# A nanobody against gamma-crystallin M3-like

The target was gamma-crystallin M3-like, from Euteleosteomorpha.

Target sequence: MTSSSMNMGRVVFFEDRNFQGRSYESSSDCADMSSYLNRCQSCKVERGCFMVYDRTNYMGNQFFLKRGDYSDYQSMMGMSDCIKSCRMIPMVSTQPITAQH

Starting nanobody, numbered sequentially along the chain: QVQLQESGGGLVQAGGSLRLSCAASERLDSFDVVGWFRQGPGKEREFAAAILRVSGSAYYADSVKGRFTISRDNDKNTVYLQMNSLKPDDTAVYYCAADRHRGAIDINKASSYNYWGQGTQVTVSS

Predicted starting complex, target first:
Amino acid sequence: MTSSSMNMGRVVFFEDRNFQGRSYESSSDCADMSSYLNRCQSCKVERGCFMVYDRTNYMGNQFFLKRGDYSDYQSMMGMSDCIKSCRMIPMVSTQPITAQH
Amino acid sequence: QVQLQESGGGLVQAGGSLRLSCAASERLDSFDVVGWFRQGPGKEREFAAAILRVSGSAYYADSVKGRFTISRDNDKNTVYLQMNSLKPDDTAVYYCAADRHRGAIDINKASSYNYWGQGTQVTVSS
């Protein structure tokens, strides 16, 4: 594994709403979340941003998630299916201090 | 209030190219996502391309991937859609759309975007 990234993202997906049930953590891309969870109804984006998809292999609708907690994202985003794949959105920030208030 | 104004539409022959512009009345970098939708005759408005503020990453509908390129110029407060290898099926009114959603947004769905331009007609002749 040739990862040099200390800047990997972090997202935790949960089977049930409100961060309940089994969970799966991803630091980058996942082409098929059904390999890890039977369903996914909540998630927390803890580092970075993620694009999540309602089909495997980065297909279907594309949901842009910023850092934050999504206690029932299907209801919030109008998804008919749960998230099936995800990929990290590469960050282009070069000066974190410039993001101050 | 936010205003988006598209320009650059017109008539072009199949195989040709066209560049659309979307000028924003507010700073472009105040939007989390800016995108292009299109509506062909008798069809629903469909996603074409979007560009994210946080990364500058671009996302495309499968039907335009490899032919269309979205980009932005923050100094000019403008988003561009470069359309190459145009086909008659690309004939549509093209709309610029933008949003400031906190948290999550489905970038493929028109209903996710709160700010819209008036549209510019692109007609591709055979």

All structures and changes in binding described here came from computation, not from experiment.

## CDR2 and the CDR3 backbone

The first variant, Y59F+I107L+K109P, ranked worse than the starting design, which served as the template. In that template, the binder's Tyr59, in CDR2, rested against the target's Met51 and Gln62. Ile107, in CDR3, lay against the same glutamine and shared a backbone hydrogen bond with it, while Lys109 only grazed the target's Gly78. The variant could not be placed reliably on the target, so there were no new contacts to compare. Proline restricts the backbone and leucine branches differently from isoleucine, so either might have disturbed CDR3.

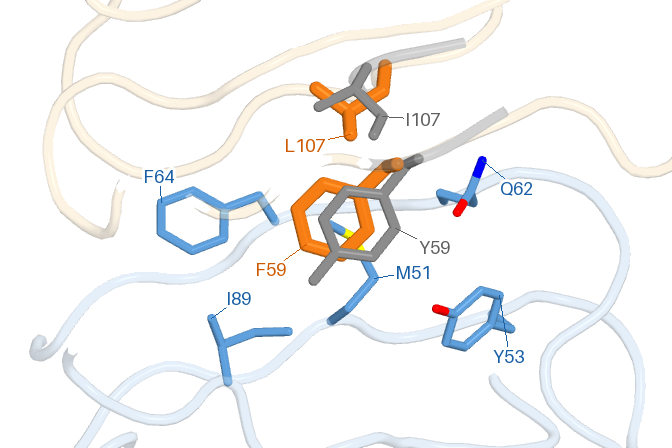
Y59F and I107L are shown near the target's Met51, Gln62 and Phe64, with old side chains in gray, new ones in orange and target residues in blue. Here and below, any dashes link polar atoms that lie close in one sampled model; only those that persist from model to model count as bonds in the text.

S57T+K109E also ranked worse. Both binder positions were peripheral, with Ser57 in CDR2 skimming the target's Ile89 and Pro90, and Lys109 hardly reaching Gly78. One substitution added a methyl group and the other reversed a charge. No dependable binding mode emerged, and such faint original contacts did not explain why.

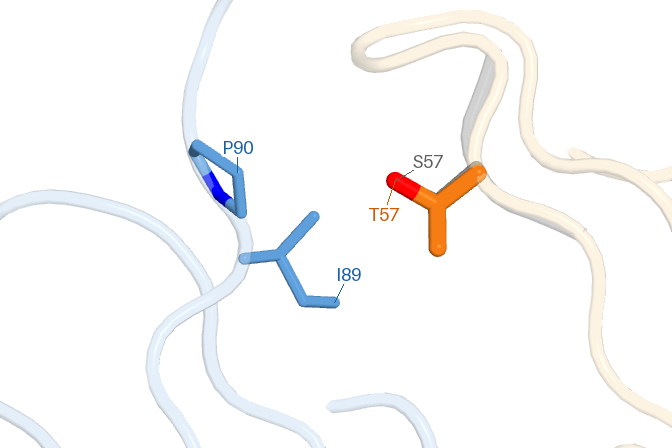
S57T is shown beside the target's Ile89 and Pro90.

Next came S55Q+Y59F+I105L, which ranked below the template. The binder's Ser55 had brushed the target's Ile89, Pro90 and Val92, and Tyr59 had covered Met51 and Gln62. Ile105 in CDR3 was more central, lying against the target's Phe64 and hydrogen bonding with it backbone to backbone. Isoleucine branches close to the backbone and favors that strand-like geometry, so leucine may have supported it less well. With three substitutions and an uncertain placement, the cause stayed open.

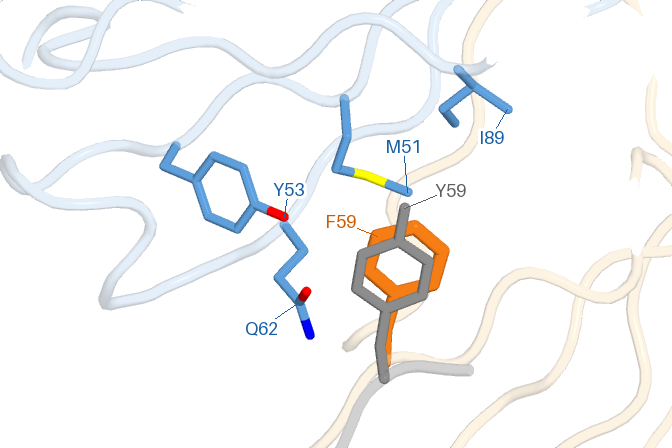
Y59F is shown with the target's Met51, Tyr53, Gln62 and Ile89.

S57N+G103I ranked worse too. The binder's Ser57 had little contact to lose, but Gly103 in CDR3 had used its backbone to hydrogen bond with the target's Lys66 backbone and with Tyr70. Glycine permits close approaches and turns that are difficult for a branched residue. Isoleucine may have obstructed these, although the model offered no trustworthy complex in which to check.

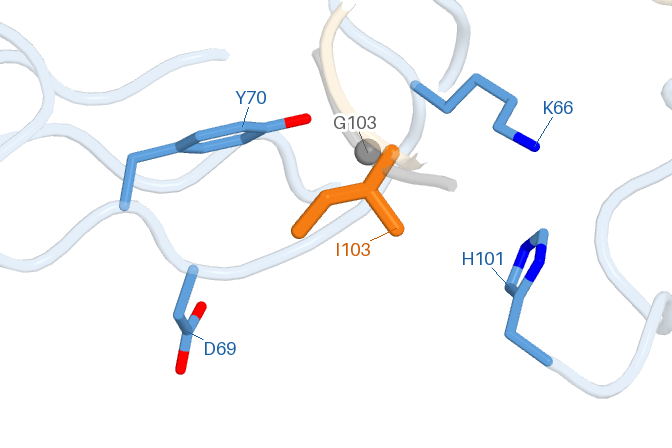
G103I is shown near the target's Lys66, Asp69 and Tyr70.

## CDR3 from the target's Lys66 to Asn61

R102D+A104P ranked better and became the template. The binder's Arg102 had brought a positive charge close to the target's Lys66, whereas Asp102 formed a salt bridge with it. Ala104 had touched the target's Tyr70 and Met77, and Pro104 extended that contact to Leu65 and Met76. A compact, rigid, nonpolar ring plausibly suited this hydrophobic patch.

Elsewhere, the binder's Asp32 settled against the target's Phe64, and Arg53 no longer sat close to the like charge of Lys66. The improvement came despite the loss of Gly103's hydrogen bonds. Either the charge reversal or the added packing could have been responsible, since neither substitution was tested alone.

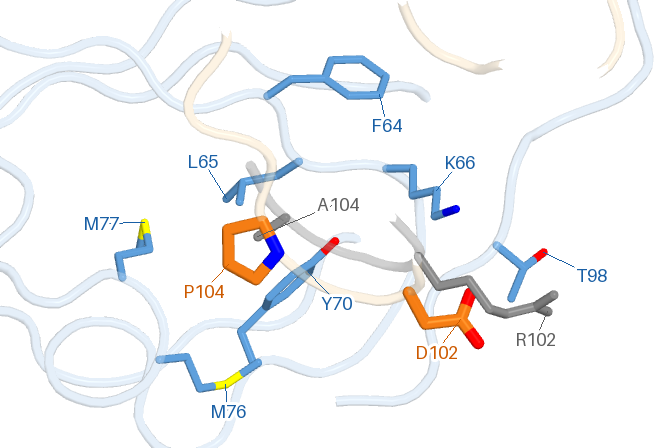
A104P and R102D are shown with the target's Leu65, Lys66, Tyr70, Met76 and Met77.

H101D ranked far worse than this new template. The binder's His101, in CDR3, had made only glancing contact with the target's Lys66, and the aspartate variant had no convincing position on the target. An acid near a lysine might seem attractive, but the binder already had Asp32 and Asp102 in that area. Another negative charge may have crowded them, or the histidine may have helped shape the loop.

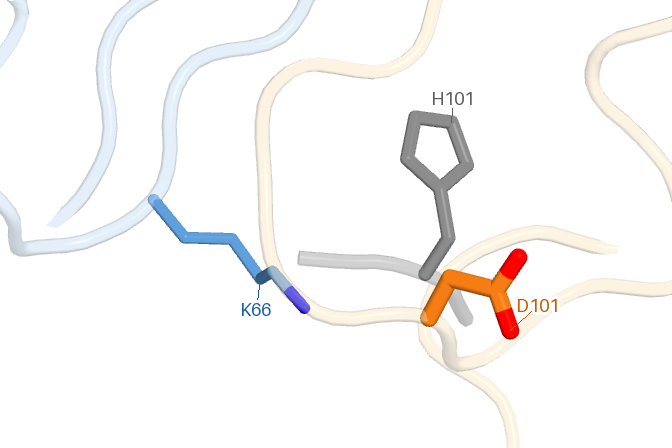
H101D is shown beside the target's Lys66.

With D106N, the design ranked better, and this substitution was carried forward. The binder's Asp106 had lain against the target's Phe63. Asn106 kept that contact and also reached Asn61, touching it and forming a hydrogen bond. Asparagine is about the size of aspartate, but it is neutral and can donate hydrogen bonds, which probably suited a partly covered site beside an aromatic ring. The binder's Asn108 also gained a hydrogen bond to the backbone of the target's Gln62, and Asp32 made closer contact with Lys66.

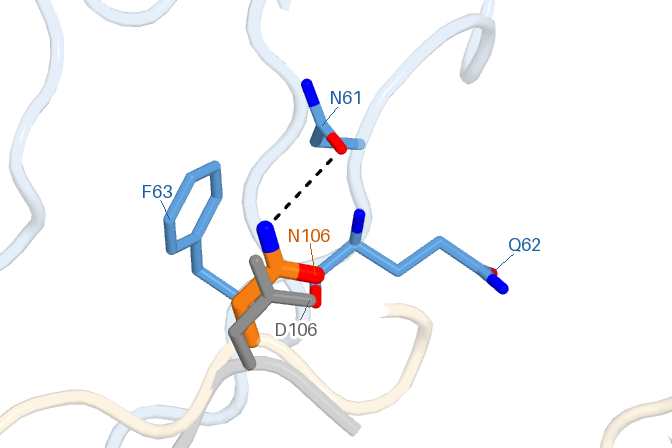
D106N is shown with the target's Asn61, Gln62 and Phe63.

## CDR2 and CDR3 along the target's Gln62 strand

Y59S+D102V ranked far worse. The binder's Tyr59 had been resting on the target's Met51, a contact that serine would be too short to reproduce. Asp102 was by now only lightly touching the target's Lys66, but valine removed its charge altogether. The complex was too uncertain to show whether the missing ring or the missing charge mattered more.

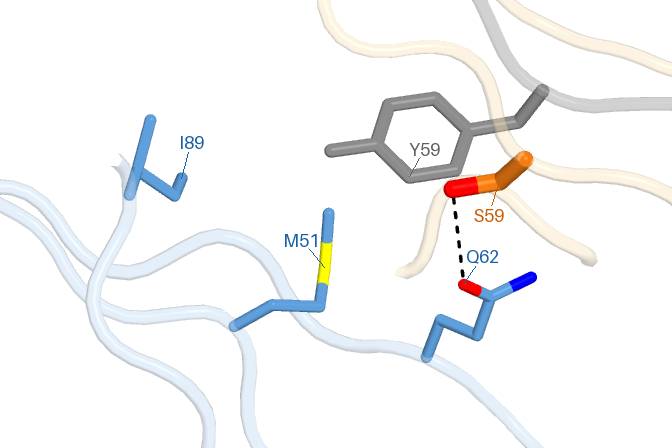
Y59S is shown near the target's Met51, Gln62 and Ile89.

L52M+N106L likewise fell far below the template in rank. In CDR2, the binder's Leu52 had touched the target's Phe64 and Ile89, while the more flexible Met52 kept only Phe64. Leu106 still lay against the target's Asn61 and Phe63, but its side chain could not make asparagine's hydrogen bond.

The whole binder shifted. Its Ser55 met the target's Phe64 and bonded to the Val92 backbone, and its Asn108 bonded to the Gly60 backbone. Meanwhile, Asp32's packing and His101's backbone hydrogen bond to the target's Lys66 were lost. The new contacts apparently did not compensate.

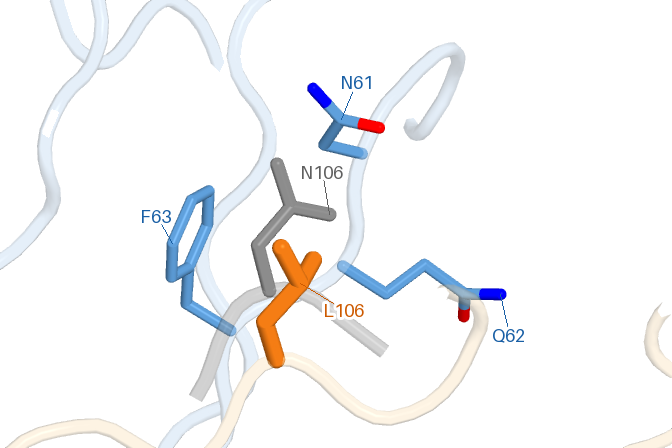
N106L is shown with the target's Asn61, Gln62 and Phe63.

N108Q ranked about the same, and the template was left unchanged. The binder's Asn108 had nestled against the target's Gln62 and hydrogen bonded to both its side chain and its backbone. The longer Gln108 scarcely reached it. The binder's Pro104 gained contact with the target's Phe63, Asn106 lost its packing against Asn61, and the backbone bond to Lys66 passed from His101 to Arg100. Asn108's hydrogen bonds thus seemed dispensable, perhaps because water could satisfy those groups equally well.

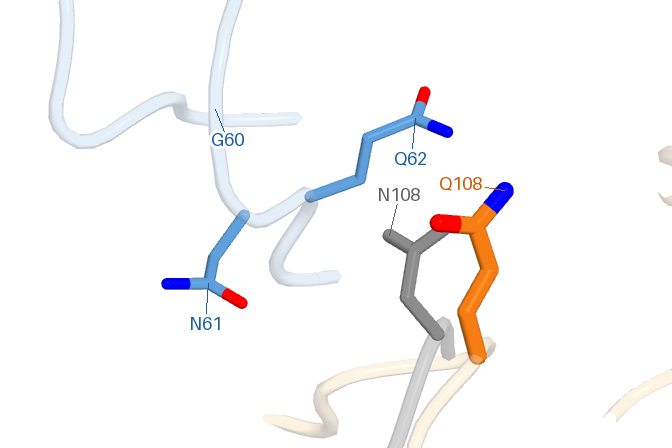
N108Q is shown near the target's Gly60, Asn61 and Gln62.

## The base of CDR3 and the patch around the target's Tyr70

D99A ranked better and supplied the next template. Neither aspartate nor alanine at this position, near the start of the binder's CDR3, made lasting contact with the target. The binder's Leu52 gained the target's Met51, while Asn106 and Asn108 lost their packing against Asn61 and Gln62, respectively. These small exchanges did not clearly explain the gain. Removing a charge at the base of the loop may have helped it adopt its bound shape.

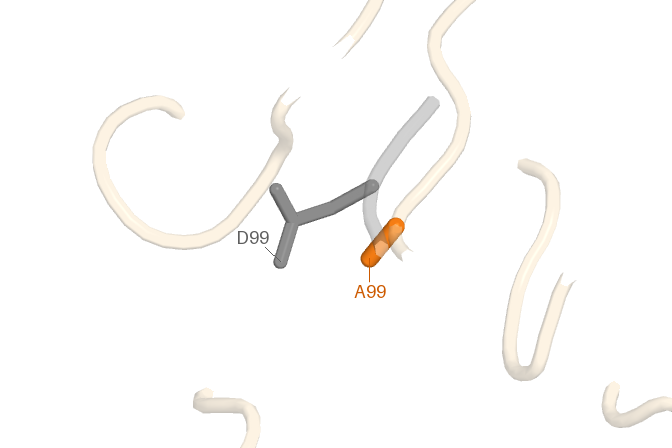
D99A is shown on the binder, with no target residue close enough to be drawn.

L52P+P104L+I107L ranked far worse. The binder's Leu52 had spanned the target's Met51, Phe64 and Ile89, but Pro52 touched only Phe64. Leu104 retained Pro104's partners and added the target's Phe63 and Tyr73. Leu107 preserved the backbone bond with Gln62 and the contact with Met51, but its side chain traded Gln62 for Phe64. The broader contact at position 104 did not rescue the variant. Thinner CDR2 packing, a less rigid CDR3 or the altered branching at position 107 could each have contributed.

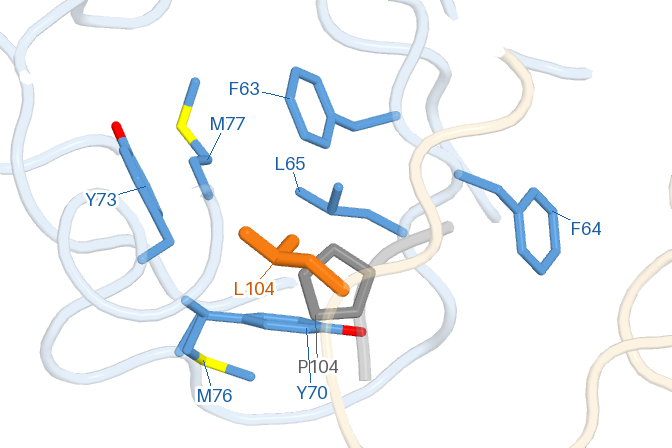
P104L is shown with the target's Phe63, Leu65, Tyr70, Tyr73, Met76 and Met77.

For S57R+P104F+N106S, the ranking was again far worse. The binder's Arg57 leaned on the target's Pro90, which serine had only skimmed. Phe104 reached deeper than proline, adding the target's Val52, Phe63, Tyr73 and Ile83. Ser106 stayed against Phe63 but lost the hydrogen bond to Asn61. The binder's Ile107 also lost its packing against the target's Gln62, and Asn108 lost its bond to that residue's backbone. The large ring may have pushed the neighboring stretch of CDR3 out of place, though the shorter side chain at position 106 could also have loosened it.

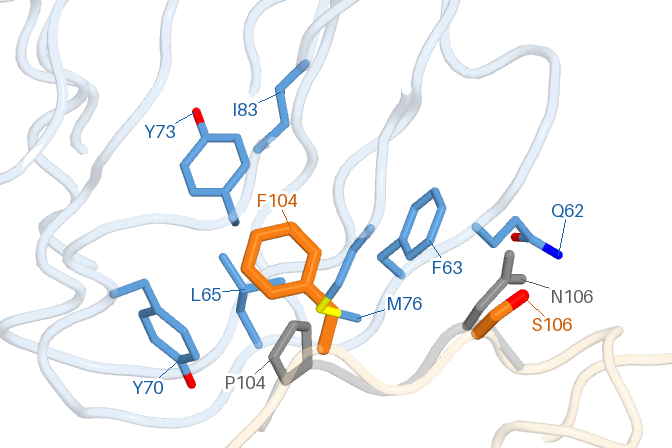
P104F and N106S are shown with the target's Gln62, Phe63, Leu65, Tyr70, Tyr73 and Ile83.

## The loops around the target's Met51 and Phe64

V34L+R53S+N108Q ranked better, and all three substitutions entered the template. Binder positions 34 in CDR1 and 53 in CDR2 had no persistent target contact before or after. Gln108 gave up asparagine's hydrogen bond to the backbone of the target's Gln62. Even so, the binder's Val33 now met the target's Phe64, and Pro104 met Phe63.

Because N108Q alone had been neutral in an earlier template, the other substitutions were the likelier source of the gain. Leu34 may have adjusted the packing beneath the loops, and Ser53 removed a positive charge that had once sat near the target's Lys66.

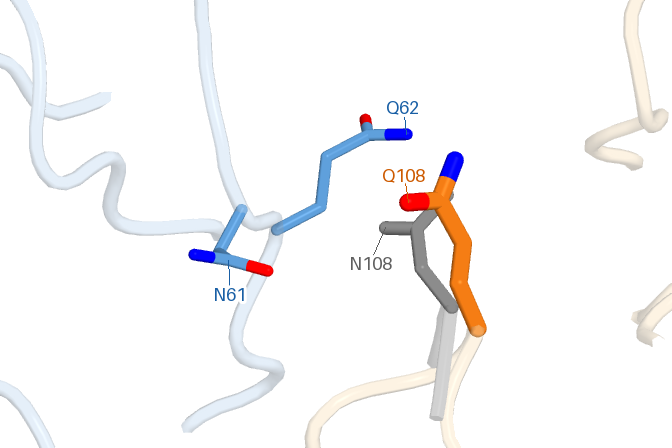
N108Q is shown beside the target's Asn61 and Gln62.

D102W+I107F ranked far worse. The binder's Asp102 had lightly touched the target's Lys66 and Tyr70, whereas Trp102 lay against Gly68. Phe107 still touched the target's Met51 and Gln62 but lost isoleucine's backbone hydrogen bond. The binder's Asp32 and Val33 also came away from the target's Phe64, and Leu52 from Met51. The added bulk seemed to have pried the surfaces apart, although the two rings could not be judged separately.

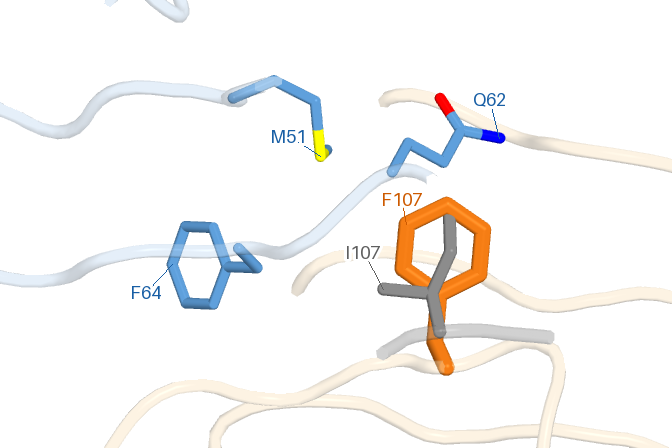
I107F is shown with the target's Met51, Gln62 and Phe64.

Y59F on its own ranked about level with the template and was not retained. The binder's Tyr59 had touched the target's Met51. Phe59 touched both Met51 and Gln62, while Leu52 lost its contact with Met51. The tyrosine hydroxyl therefore appeared unimportant, which suggested that the early variants containing Y59F had suffered from their other substitutions.

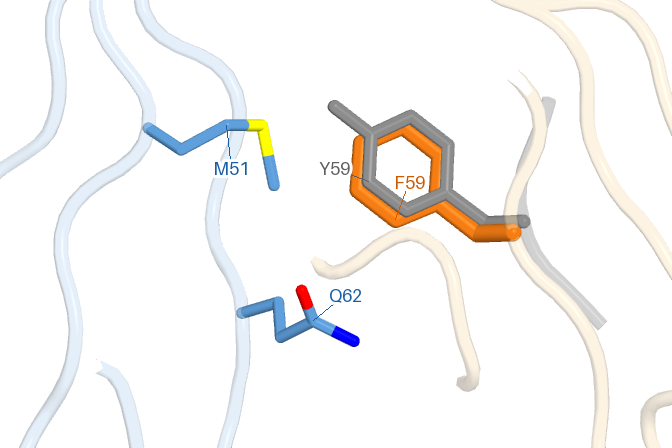
Y59F is shown with the target's Met51 and Gln62.

## The interface as a whole

The best design carried V34L+R53S+D99A+R102D+A104P+D106N+N108Q. It ranked far better than the start, and its interface was predicted with confidence.

Final sequence: QVQLQESGGGLVQAGGSLRLSCAASERLDSFDVLGWFRQGPGKEREFAAAILSVSGSAYYADSVKGRFTISRDNDKNTVYLQMNSLKPDDTAVYYCAAARHDGPINIQKASSYNYWGQGTQVTVSS

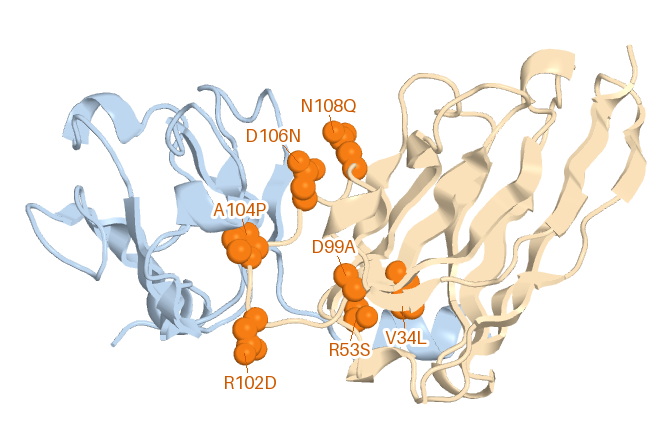
The final complex is shown with the target in pale blue, the binder in pale orange and the side chains that differ from the start as orange spheres.

The predictions favored a CDR3 that paired with the target's strand, with the binder's Ile105 and Ile107 bonding to the backbone at Phe64 and Gln62. Every variant replacing either isoleucine ranked worse, though always alongside other substitutions. Next to them, the preferred residues were a compact proline at position 104, against the target's Phe63, Leu65, Tyr70 and Met77, and a neutral asparagine at position 106, bonding to Asn61.

Around this core, the models favored nonpolar cover for the target's Phe64 and Met51, supplied by the binder's Val33, Leu52, Val54 and an aromatic ring at position 59. The target's Lys66 was met by a salt bridge from the binder's Asp32 and a backbone hydrogen bond from His101, with Asp102 nearby. Behind the interface, alanine was preferred to aspartate at binder position 99, while position 108 accepted either asparagine or glutamine.

The predictions argued against an acid at binder position 101 and, less directly, against bulky side chains at positions 102 to 104 and 107 or the replacement of Leu52. Larger residues that touched more of the target did not improve predicted binding in variants that also gave up hydrogen bonds or packing elsewhere.